Researcher: The surface this nanobody covers is a helix with exposed leucines and basic side chains, flanked by loops that carry acidic and aromatic residues. It belongs to a Pseudomonadota protein, the Nif3-like dinuclear metal center hexameric protein, and our sequence may be just one domain of it.

The target is: MLQPARFKDYGPNGLQVEGRERIRRIVSGVTASRALIDAAIADGADAVFVHHGLFWRGQDGRVTGWMKQRLQRLLAHDINLFAYH

The starting nanobody is: QVQLVESGGGSVQAGGSLRLSCAASGTGFRIYYAGWFRQAPGKEREGVAALRTDRDRTYYADSVKGRFTVSLDNAKNTVYLQMNSLKPEDTALYYCAALTIPAGSTDPLDSELYWGQGTQVTVSA

Modelled complex:
């Protein structure tokens, strides 16, 4: 109970990519880079916390290149992405 | 090659309903994850609803819980979003996303993510 309630406090305002519900292991960084996501996968992380995520205001709707690949990896491994300024 | 084609968007008054469809074309794959994202002008794209077939799990954003239902028809490779009790705040361009995996594969690294081009939903007061 305590761990799920604490991880829920990261809140929907920062959640950009939904992954597994239970978050016990997290990794953090400045930017949702390929290297950080790969490290999260290798560490068995449930969530990645960054300052700069994959979605921002005014972004056009096309999902191309690096963003597609990063989203694909997060979704394939069921990993949450949270972005907070 | 998989293509996602969305349909069902449109204009509706608040309190109304719409059903979005997202058909995945092609053969030789199964859908591992299917989800809906939305983006209003000047805002970040956000996840709305999703399901995972490997975990028999659904997700809904808090803002749509109890009003929206995501589902998948495996025989038609079609993802649906039933949207009830619509609010003006639901106005956005809605995108479907699907993570496909080759039939017969169990390796998540064989998966590939596809996106639709989006369908507009407009809810007037």
């Amino acid at each position: 109970m305590l761990q799920p309630a604490r991880f829920k406090d990261y809140g929907p305002n920062g959640l950009q990519v939904e992954g597994r519900e239970r978050i016990r292991r997290i990794v953090s960084g400045v930017t949702a880079s390929r290297a950080l996501i790969d490290a999260a996968i290798a560490d068995g992380a449930d969530a990645v916390f960054v300052h700069h995520g994959l979605f921002w205001r005014g972004q056009d709707g096309r999902v191309t290149g690096w963003m597609k690949q990063r989203l694909q990896r997060l979704l394939a491994h069921d990993i949450n992405l949270f972005a907070y300024h | 090659q998989v293509q996602l084609v969305e349909s069902g968007g449109g204009s509706v008054q608040a309190g109304g309903s719409l059903r979005l469809s997202c058909a995945a074309s092609g053969t030789g794959f199964r859908i591992y994850y299917a989800g809906w994202f939305r983006q209003a002008p000047g805002k970040e794209r956000e996840g709305v609803a999703a399901l995972r077939t490997d975990r028999d799990r659904t997700y809904y954003a808090d803002s749509v819980k109890g009003r929206f239902t995501v589902s998948l028809d495996n025989a038609k490779n079609t993802v649906y979003l039933q949207m009830n009790s619509l609010k003006p705040e639901d106005t956005a361009l809605y995108y479907c996303a699907a993570l496909t995996i080759p039939a017969g594969s169990t390796d998540p690294l064989d998966s590939e993510l596809y996106w639709g081009q989006g369908t507009q939903v407009t809810v007037s007061a």

How does the nanobody sit on that surface?

Modeller: Its CDR3 lies along the helix, around target residues K68 to H77. CDR2 faces the target's E18 and D78, and framework residues cover the loop around the target's F55 and G61. Numbering runs sequentially along each chain, without an antibody scheme. All structures and binding outcomes here are computed, with no measured affinity behind them. Each mutant is compared with the working design, the best one up to that point.

Researcher: What does L99V do, in the nanobody's CDR3?

Modeller: It is predicted to diminish binding. L99 rests against the target's L75 and A76, a nonpolar spot on the helix, and the valine mutant has no reliable bound pose. Valine is a carbon shorter and branches next to the backbone, so it probably cannot fill the same space.

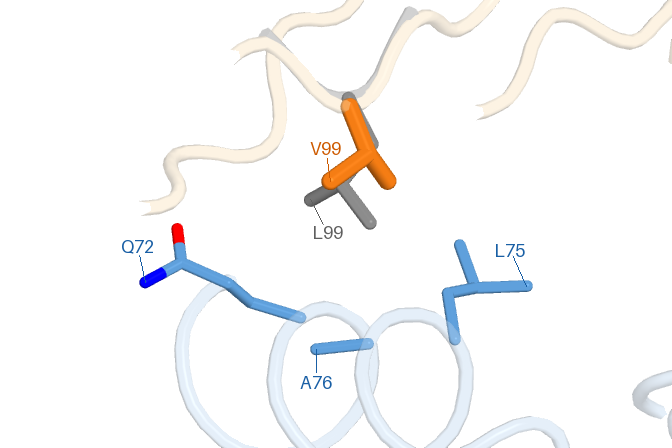
L99V overlaid on the earlier pose near target Q72, L75 and A76, with the old side chain gray, the new one orange and target residues blue. Each close-up shows one of several predicted models, with close polar atoms joined by dashes; the discussion ignores those that don't recur across predictions.

Researcher: And L109P, further along that loop?

Modeller: Predicted binding is reduced. L109 only grazes the target's R73 and H77, and with proline the nanobody cannot be placed with confidence. So little contact hardly explains the loss. Proline restricts the backbone and removes its NH group, which may disturb the shape of CDR3.

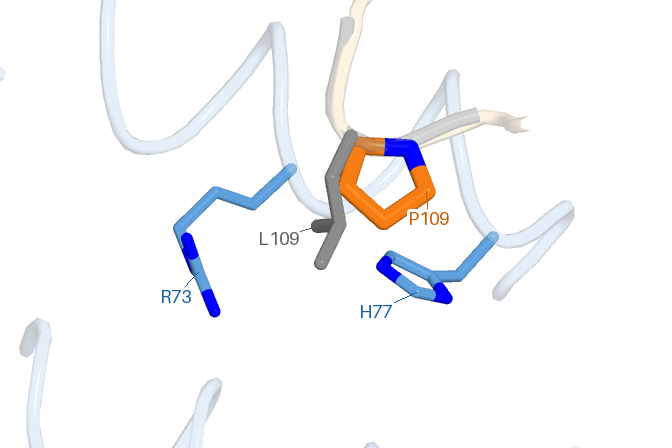
L109P overlaid on the earlier pose, with target R73 and H77.

Researcher: Back at position 99, how does L99F fare?

Modeller: That is a predicted loss. Leucine's fit against target L75 and A76 gives way to an uncertain pose. Phenylalanine is still hydrophobic, but its broad, rigid ring may be too much for a spot so close to the helix.

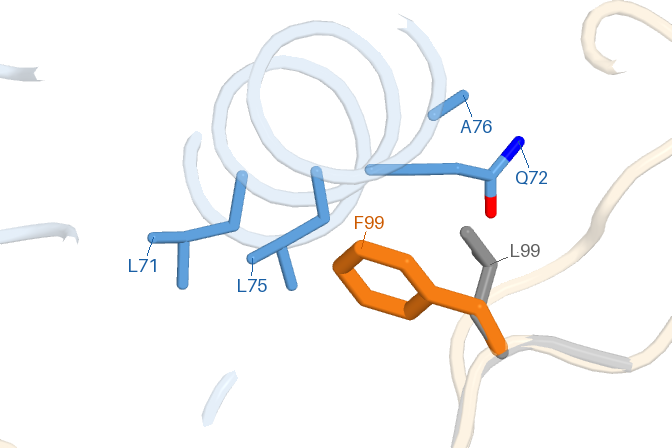
L99F superimposed on the earlier pose, beside target L71, Q72, L75 and A76.

Researcher: What about L99Y?

Modeller: Tyrosine is predicted to impair binding too. No dependable arrangement replaces the leucine contacts with target L75 and A76, so adding a hydroxyl does not rescue the ring. With one smaller and two larger side chains all losing, the site seems to select for leucine's size and shape.

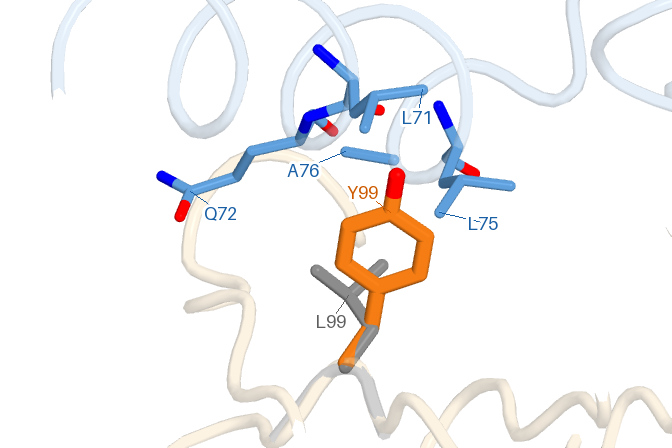
L99Y superimposed on the earlier pose, beside target L71, Q72, L75 and A76.

Researcher: How does S111D do, also in CDR3?

Modeller: It is predicted to be damaging. S111 hydrogen bonds to the target's Q72 through its backbone, and the mutant's binding geometry is unresolved. Aspartate has the same backbone atoms, so that contact alone does not explain the result. A larger, charged side chain might shift the loop or be hard to accommodate against the helix.

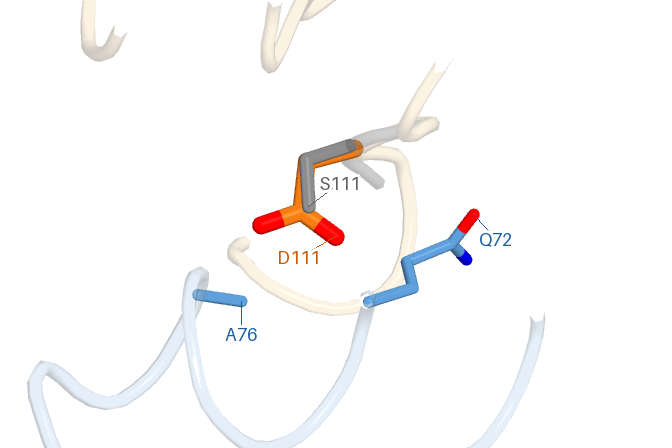
S111D placed on the earlier pose, with target Q72 and A76.

Researcher: Turning to the nanobody's CDR2, what happens with R57N?

Modeller: Predicted binding is reduced. The nanobody's R57 forms salt bridges with both E18 and D78 on the target, while the asparagine mutant finds no convincing pose. Arginine's long arm ends in a broad, positive group that can serve two carboxylates. Asparagine is short and neutral, and presumably cannot take over that job.

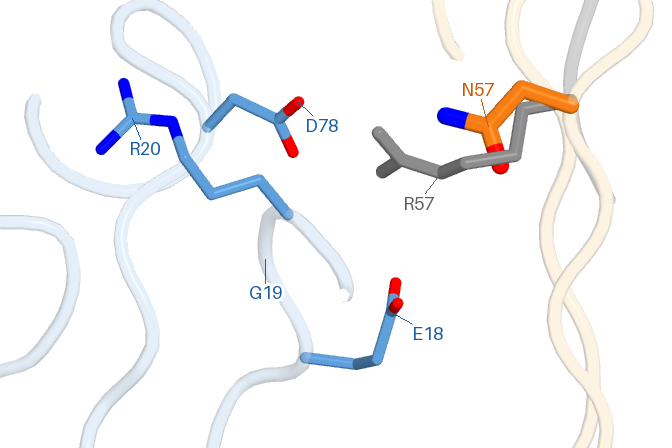
R57N placed on the earlier pose, near target E18, G19, R20 and D78.

Researcher: And R57S?

Modeller: Serine also gives a predicted loss. The bridges to target E18 and D78 are no longer possible, and the position of the nanobody becomes uncertain. Serine can hydrogen bond, but polarity alone seems a poor substitute for arginine's reach and charge.

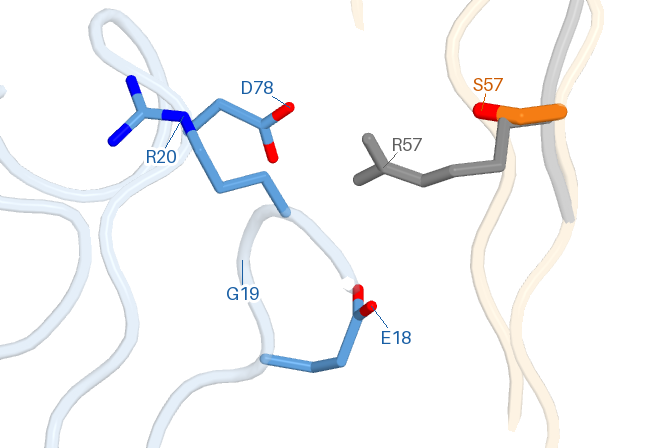
R57S placed on the earlier pose, near target E18, G19, R20 and D78.

Researcher: What does L113F do, near the end of CDR3?

Modeller: It is predicted to impair binding. L113 nestles among the target's L71, Q72 and L75, while its backbone hydrogen bonds to target K68 and Q72. With phenylalanine, no trustworthy complex emerges. A ring may fit that space poorly and pull the backbone away from its partners.

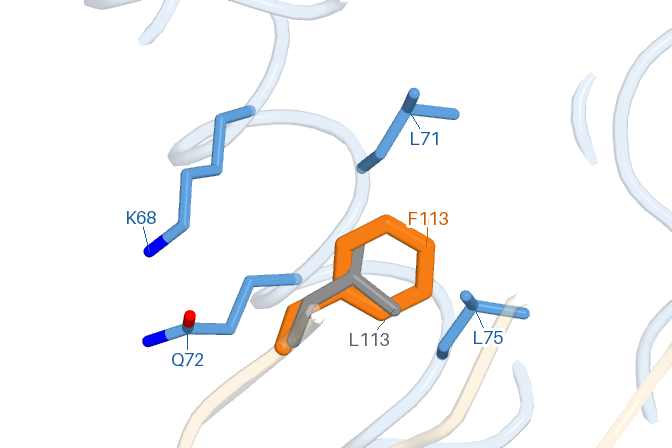
L113F overlaid on the earlier pose, among target K68, L71, Q72 and L75.

Researcher: How about Y59H, in CDR2?

Modeller: Histidine is predicted to diminish binding. The nanobody's Y59 lies against the target's E18, and the mutant has no well-defined pose. The smaller, more polar ring probably covers that stretch of target loop less well.

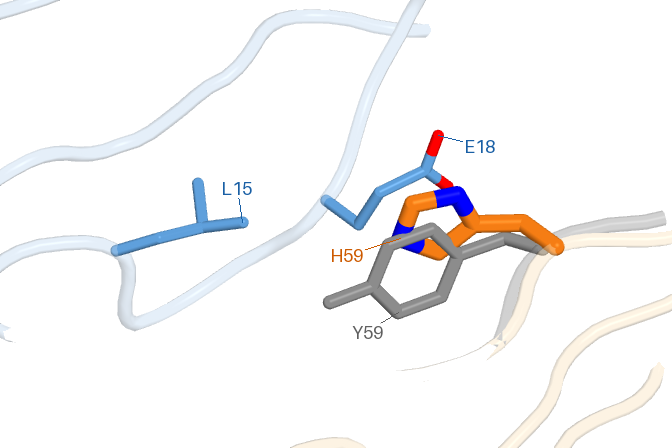
Y59H overlaid on the earlier pose, with target L15 and E18.

Researcher: What is the outcome for R52Y, in the same loop?

Modeller: A predicted loss. R52 lies against the target's D78, forms a salt bridge with it and hydrogen bonds to the backbone of target L75. The tyrosine mutant cannot be positioned reliably. A neutral ring is unlikely to replace a flexible, positive donor that serves both an acid and the helix backbone. The starting sequence is still the working design.

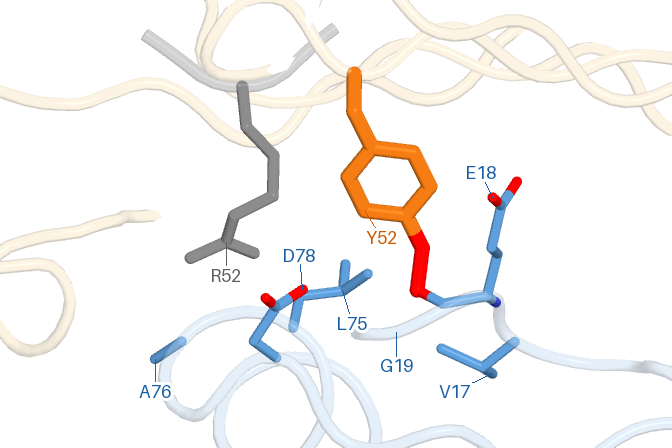
R52Y with target V17, E18, G19, L75, A76 and D78.

Researcher: And Y32S, in CDR1?

Modeller: That is predicted to improve binding. Y32 only brushes the target's A76, and S32 makes no lasting contact with the target, so the contacts do not account for the gain. Removing a bulky ring at the rim may let the neighbouring loops settle better, but that is a guess. Y32S joins the working design.

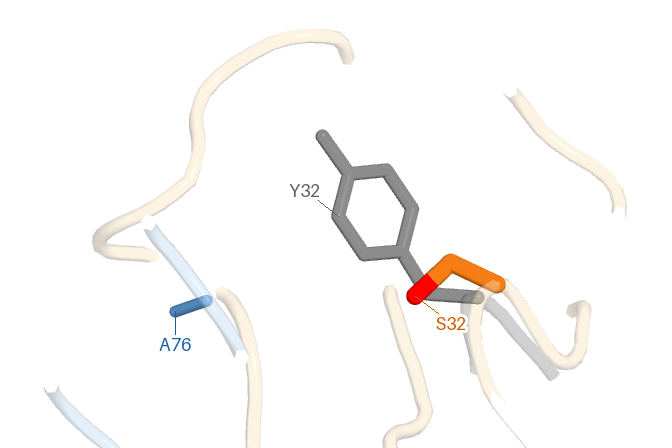
Y32S with target A76.

Researcher: On that background, what does P108I do in CDR3?

Modeller: It is predicted to be severely damaging. P108 touches the target's A76 and H77 only lightly, yet isoleucine leaves the complex without a credible pose. Direct contact seems too slight to explain so large an effect. Proline may hold a bend in CDR3 that presents the other residues to the helix.

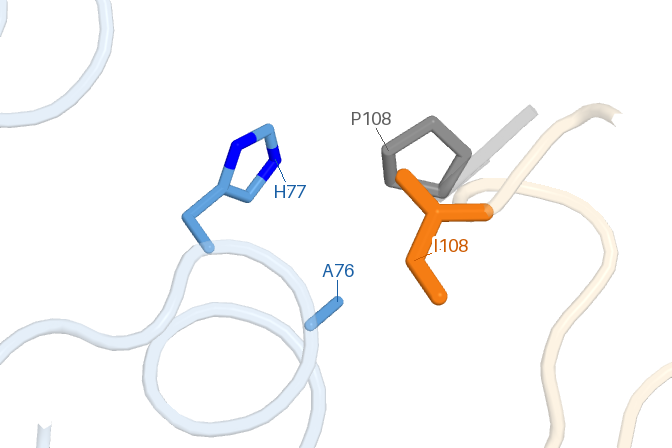
P108I with target A76 and H77.

Researcher: How does R57I fare?

Modeller: Predicted binding is greatly reduced. In the working design, the nanobody's R57 bridges target E18 and D78 and now also hydrogen bonds to the backbone of target G19. Isoleucine's side chain can do none of this, and no firm pose is found. A hydrocarbon is probably a poor neighbour for this acidic patch.

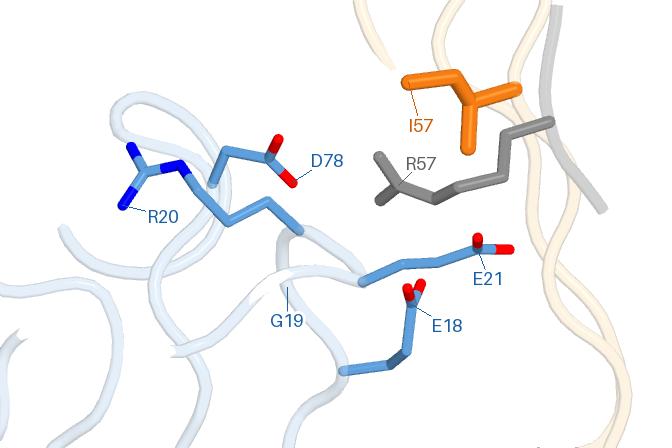
R57I with target E18, G19, R20, E21 and D78.

Researcher: What about L113S?

Modeller: That is a large predicted loss. L113 sits against target L71, Q72 and L75, with a backbone hydrogen bond to Q72, whereas the serine mutant's placement is unclear. Serine would leave the two target leucines poorly covered. Taken with the phenylalanine result, this suggests a need for a medium-sized aliphatic side chain.

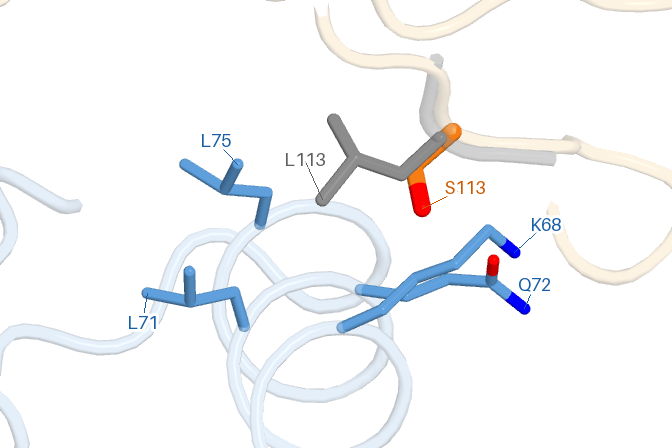
L113S superimposed on the earlier pose, among target K68, L71, Q72 and L75.

Researcher: And R57E?

Modeller: It is predicted to impair binding sharply. Arginine's links to target E18, D78 and G19 give way to a complex with no settled geometry. Glutamate would bring a negative charge toward two target carboxylates, so attraction likely turns into repulsion.

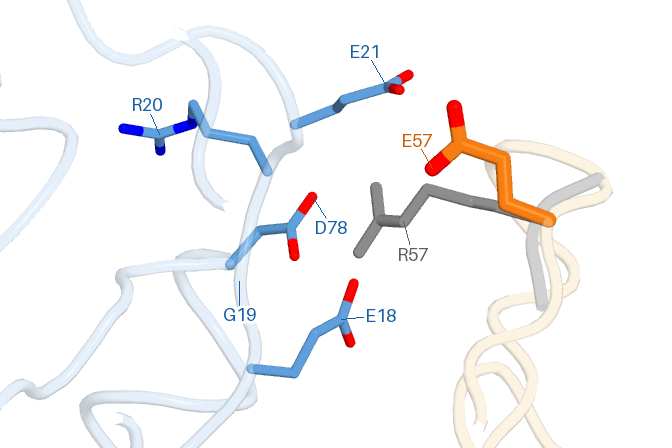
R57E superimposed on the earlier pose, near target E18, G19, R20, E21 and D78.

Researcher: What happens with Y33H, in CDR1?

Modeller: Histidine is predicted to diminish binding greatly. Y33 leans on the target's L75, the same leucine that the nanobody's L99 and L113 touch, and the mutant yields no reliable pose. A smaller, more polar ring probably leaves a gap in that hydrophobic cluster. The working design still carries only Y32S.

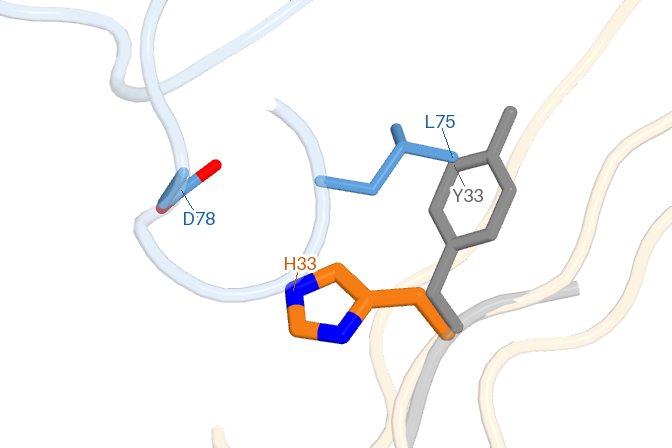
Y33H superimposed on the earlier pose, with target L75 and D78.

Researcher: How does L109D do?

Modeller: It is predicted to boost binding. In the working design L109 has no persistent target contact, but D109 forms a salt bridge with the target's R73 and a hydrogen bond to its H77. A carboxylate suits this basic face of the helix, and those new contacts plausibly explain the gain. Unlike proline, aspartate also keeps the backbone NH. L109D is carried forward alongside Y32S.

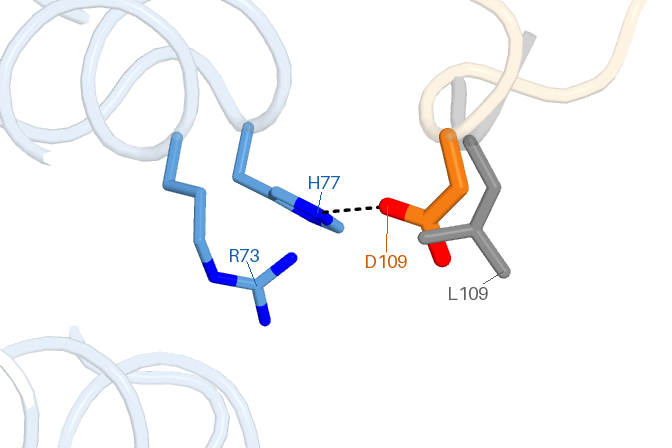
L109D with target R73 and H77.

Researcher: What about I31L, in CDR1?

Modeller: It is predicted to be advantageous. Neither isoleucine nor leucine holds a contact with the target here, but elsewhere the nanobody's R52 gains a salt bridge with target E18. The effect looks indirect: moving the branch point of the side chain may adjust how CDR1 supports CDR2. I31L enters the working design.

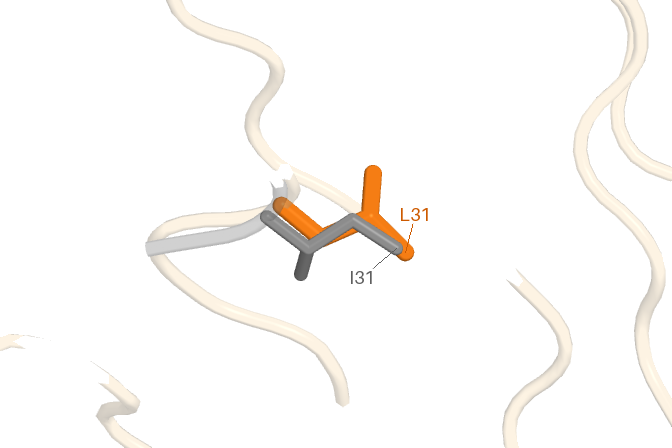
I31L, with no target residue near enough to be drawn.

Researcher: And R57K?

Modeller: Predicted binding is reduced. The nanobody's R57 bridges target E18 and D78, hydrogen bonds to the G19 backbone and lies against E21. K57 stays against target E21 and forms a salt bridge with it, but gives up the other three partners. The nanobody's R52 also loses its salt bridge and backbone hydrogen bond to target E18, along with its packing against target L75. Positive charge alone is apparently not enough, perhaps because lysine's compact tip cannot span partners as arginine's does. The arginine stays.

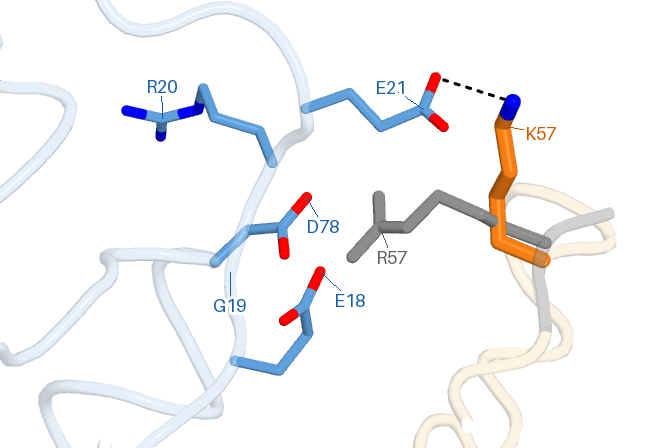
R57K with target E18, G19, R20, E21 and D78.

Researcher: Which design comes out best overall?

Modeller: The one carrying I31L, Y32S and L109D. Its predicted binding is greatly improved over the start, though the modelled interface is only moderately confident.

Its sequence is: QVQLVESGGGSVQAGGSLRLSCAASGTGFRLSYAGWFRQAPGKEREGVAALRTDRDRTYYADSVKGRFTVSLDNAKNTVYLQMNSLKPEDTALYYCAALTIPAGSTDPDDSELYWGQGTQVTVSA

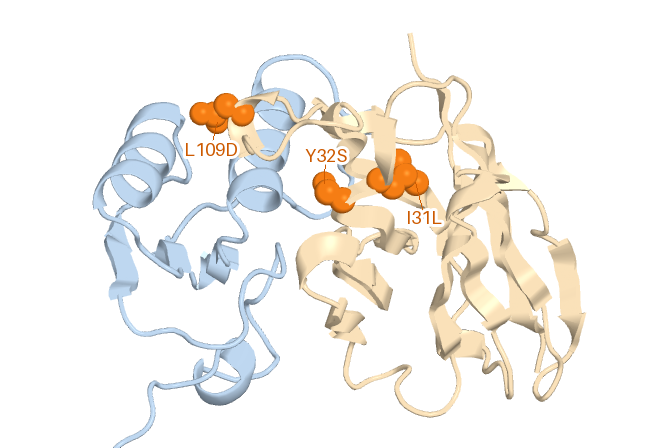
The whole final complex, with the target pale blue, the nanobody pale orange and the side chains that differ from the start as orange spheres.

Researcher: What does this target want from a binder?

Modeller: The predictions favor a closely fitted hydrophobic cluster around the target's L75, supplied by the nanobody's Y33, L99 and L113. Beside it, the acidic patch of target E18 and D78 is best met by arginines at nanobody positions 52 and 57, with tyrosine at 59 covering target F7, L15 and E18. On the basic side of the helix, they favor aspartate at nanobody position 109, facing target R73 and H77, with P108 and S111 kept. In CDR1, leucine at 31 and serine at 32 seem to help indirectly.

Other nanobody contacts are modelled but untested by mutation. R55 pairs with target D78, and E112 with target K68. In the framework, F37, E44, R45 and Y95 cover the target loop from F55 to G61, and W115 meets target V63 and L71.

As for what to avoid in the nanobody, the predictions argue against shrinking L99 or L113 or making them aromatic, putting histidine in place of Y33 or Y59, and replacing R52 with tyrosine or R57 with even lysine. They also disfavor isoleucine at 108, proline at 109 and aspartate at 111. Added charge is favored where it can reach a complementary partner on the target.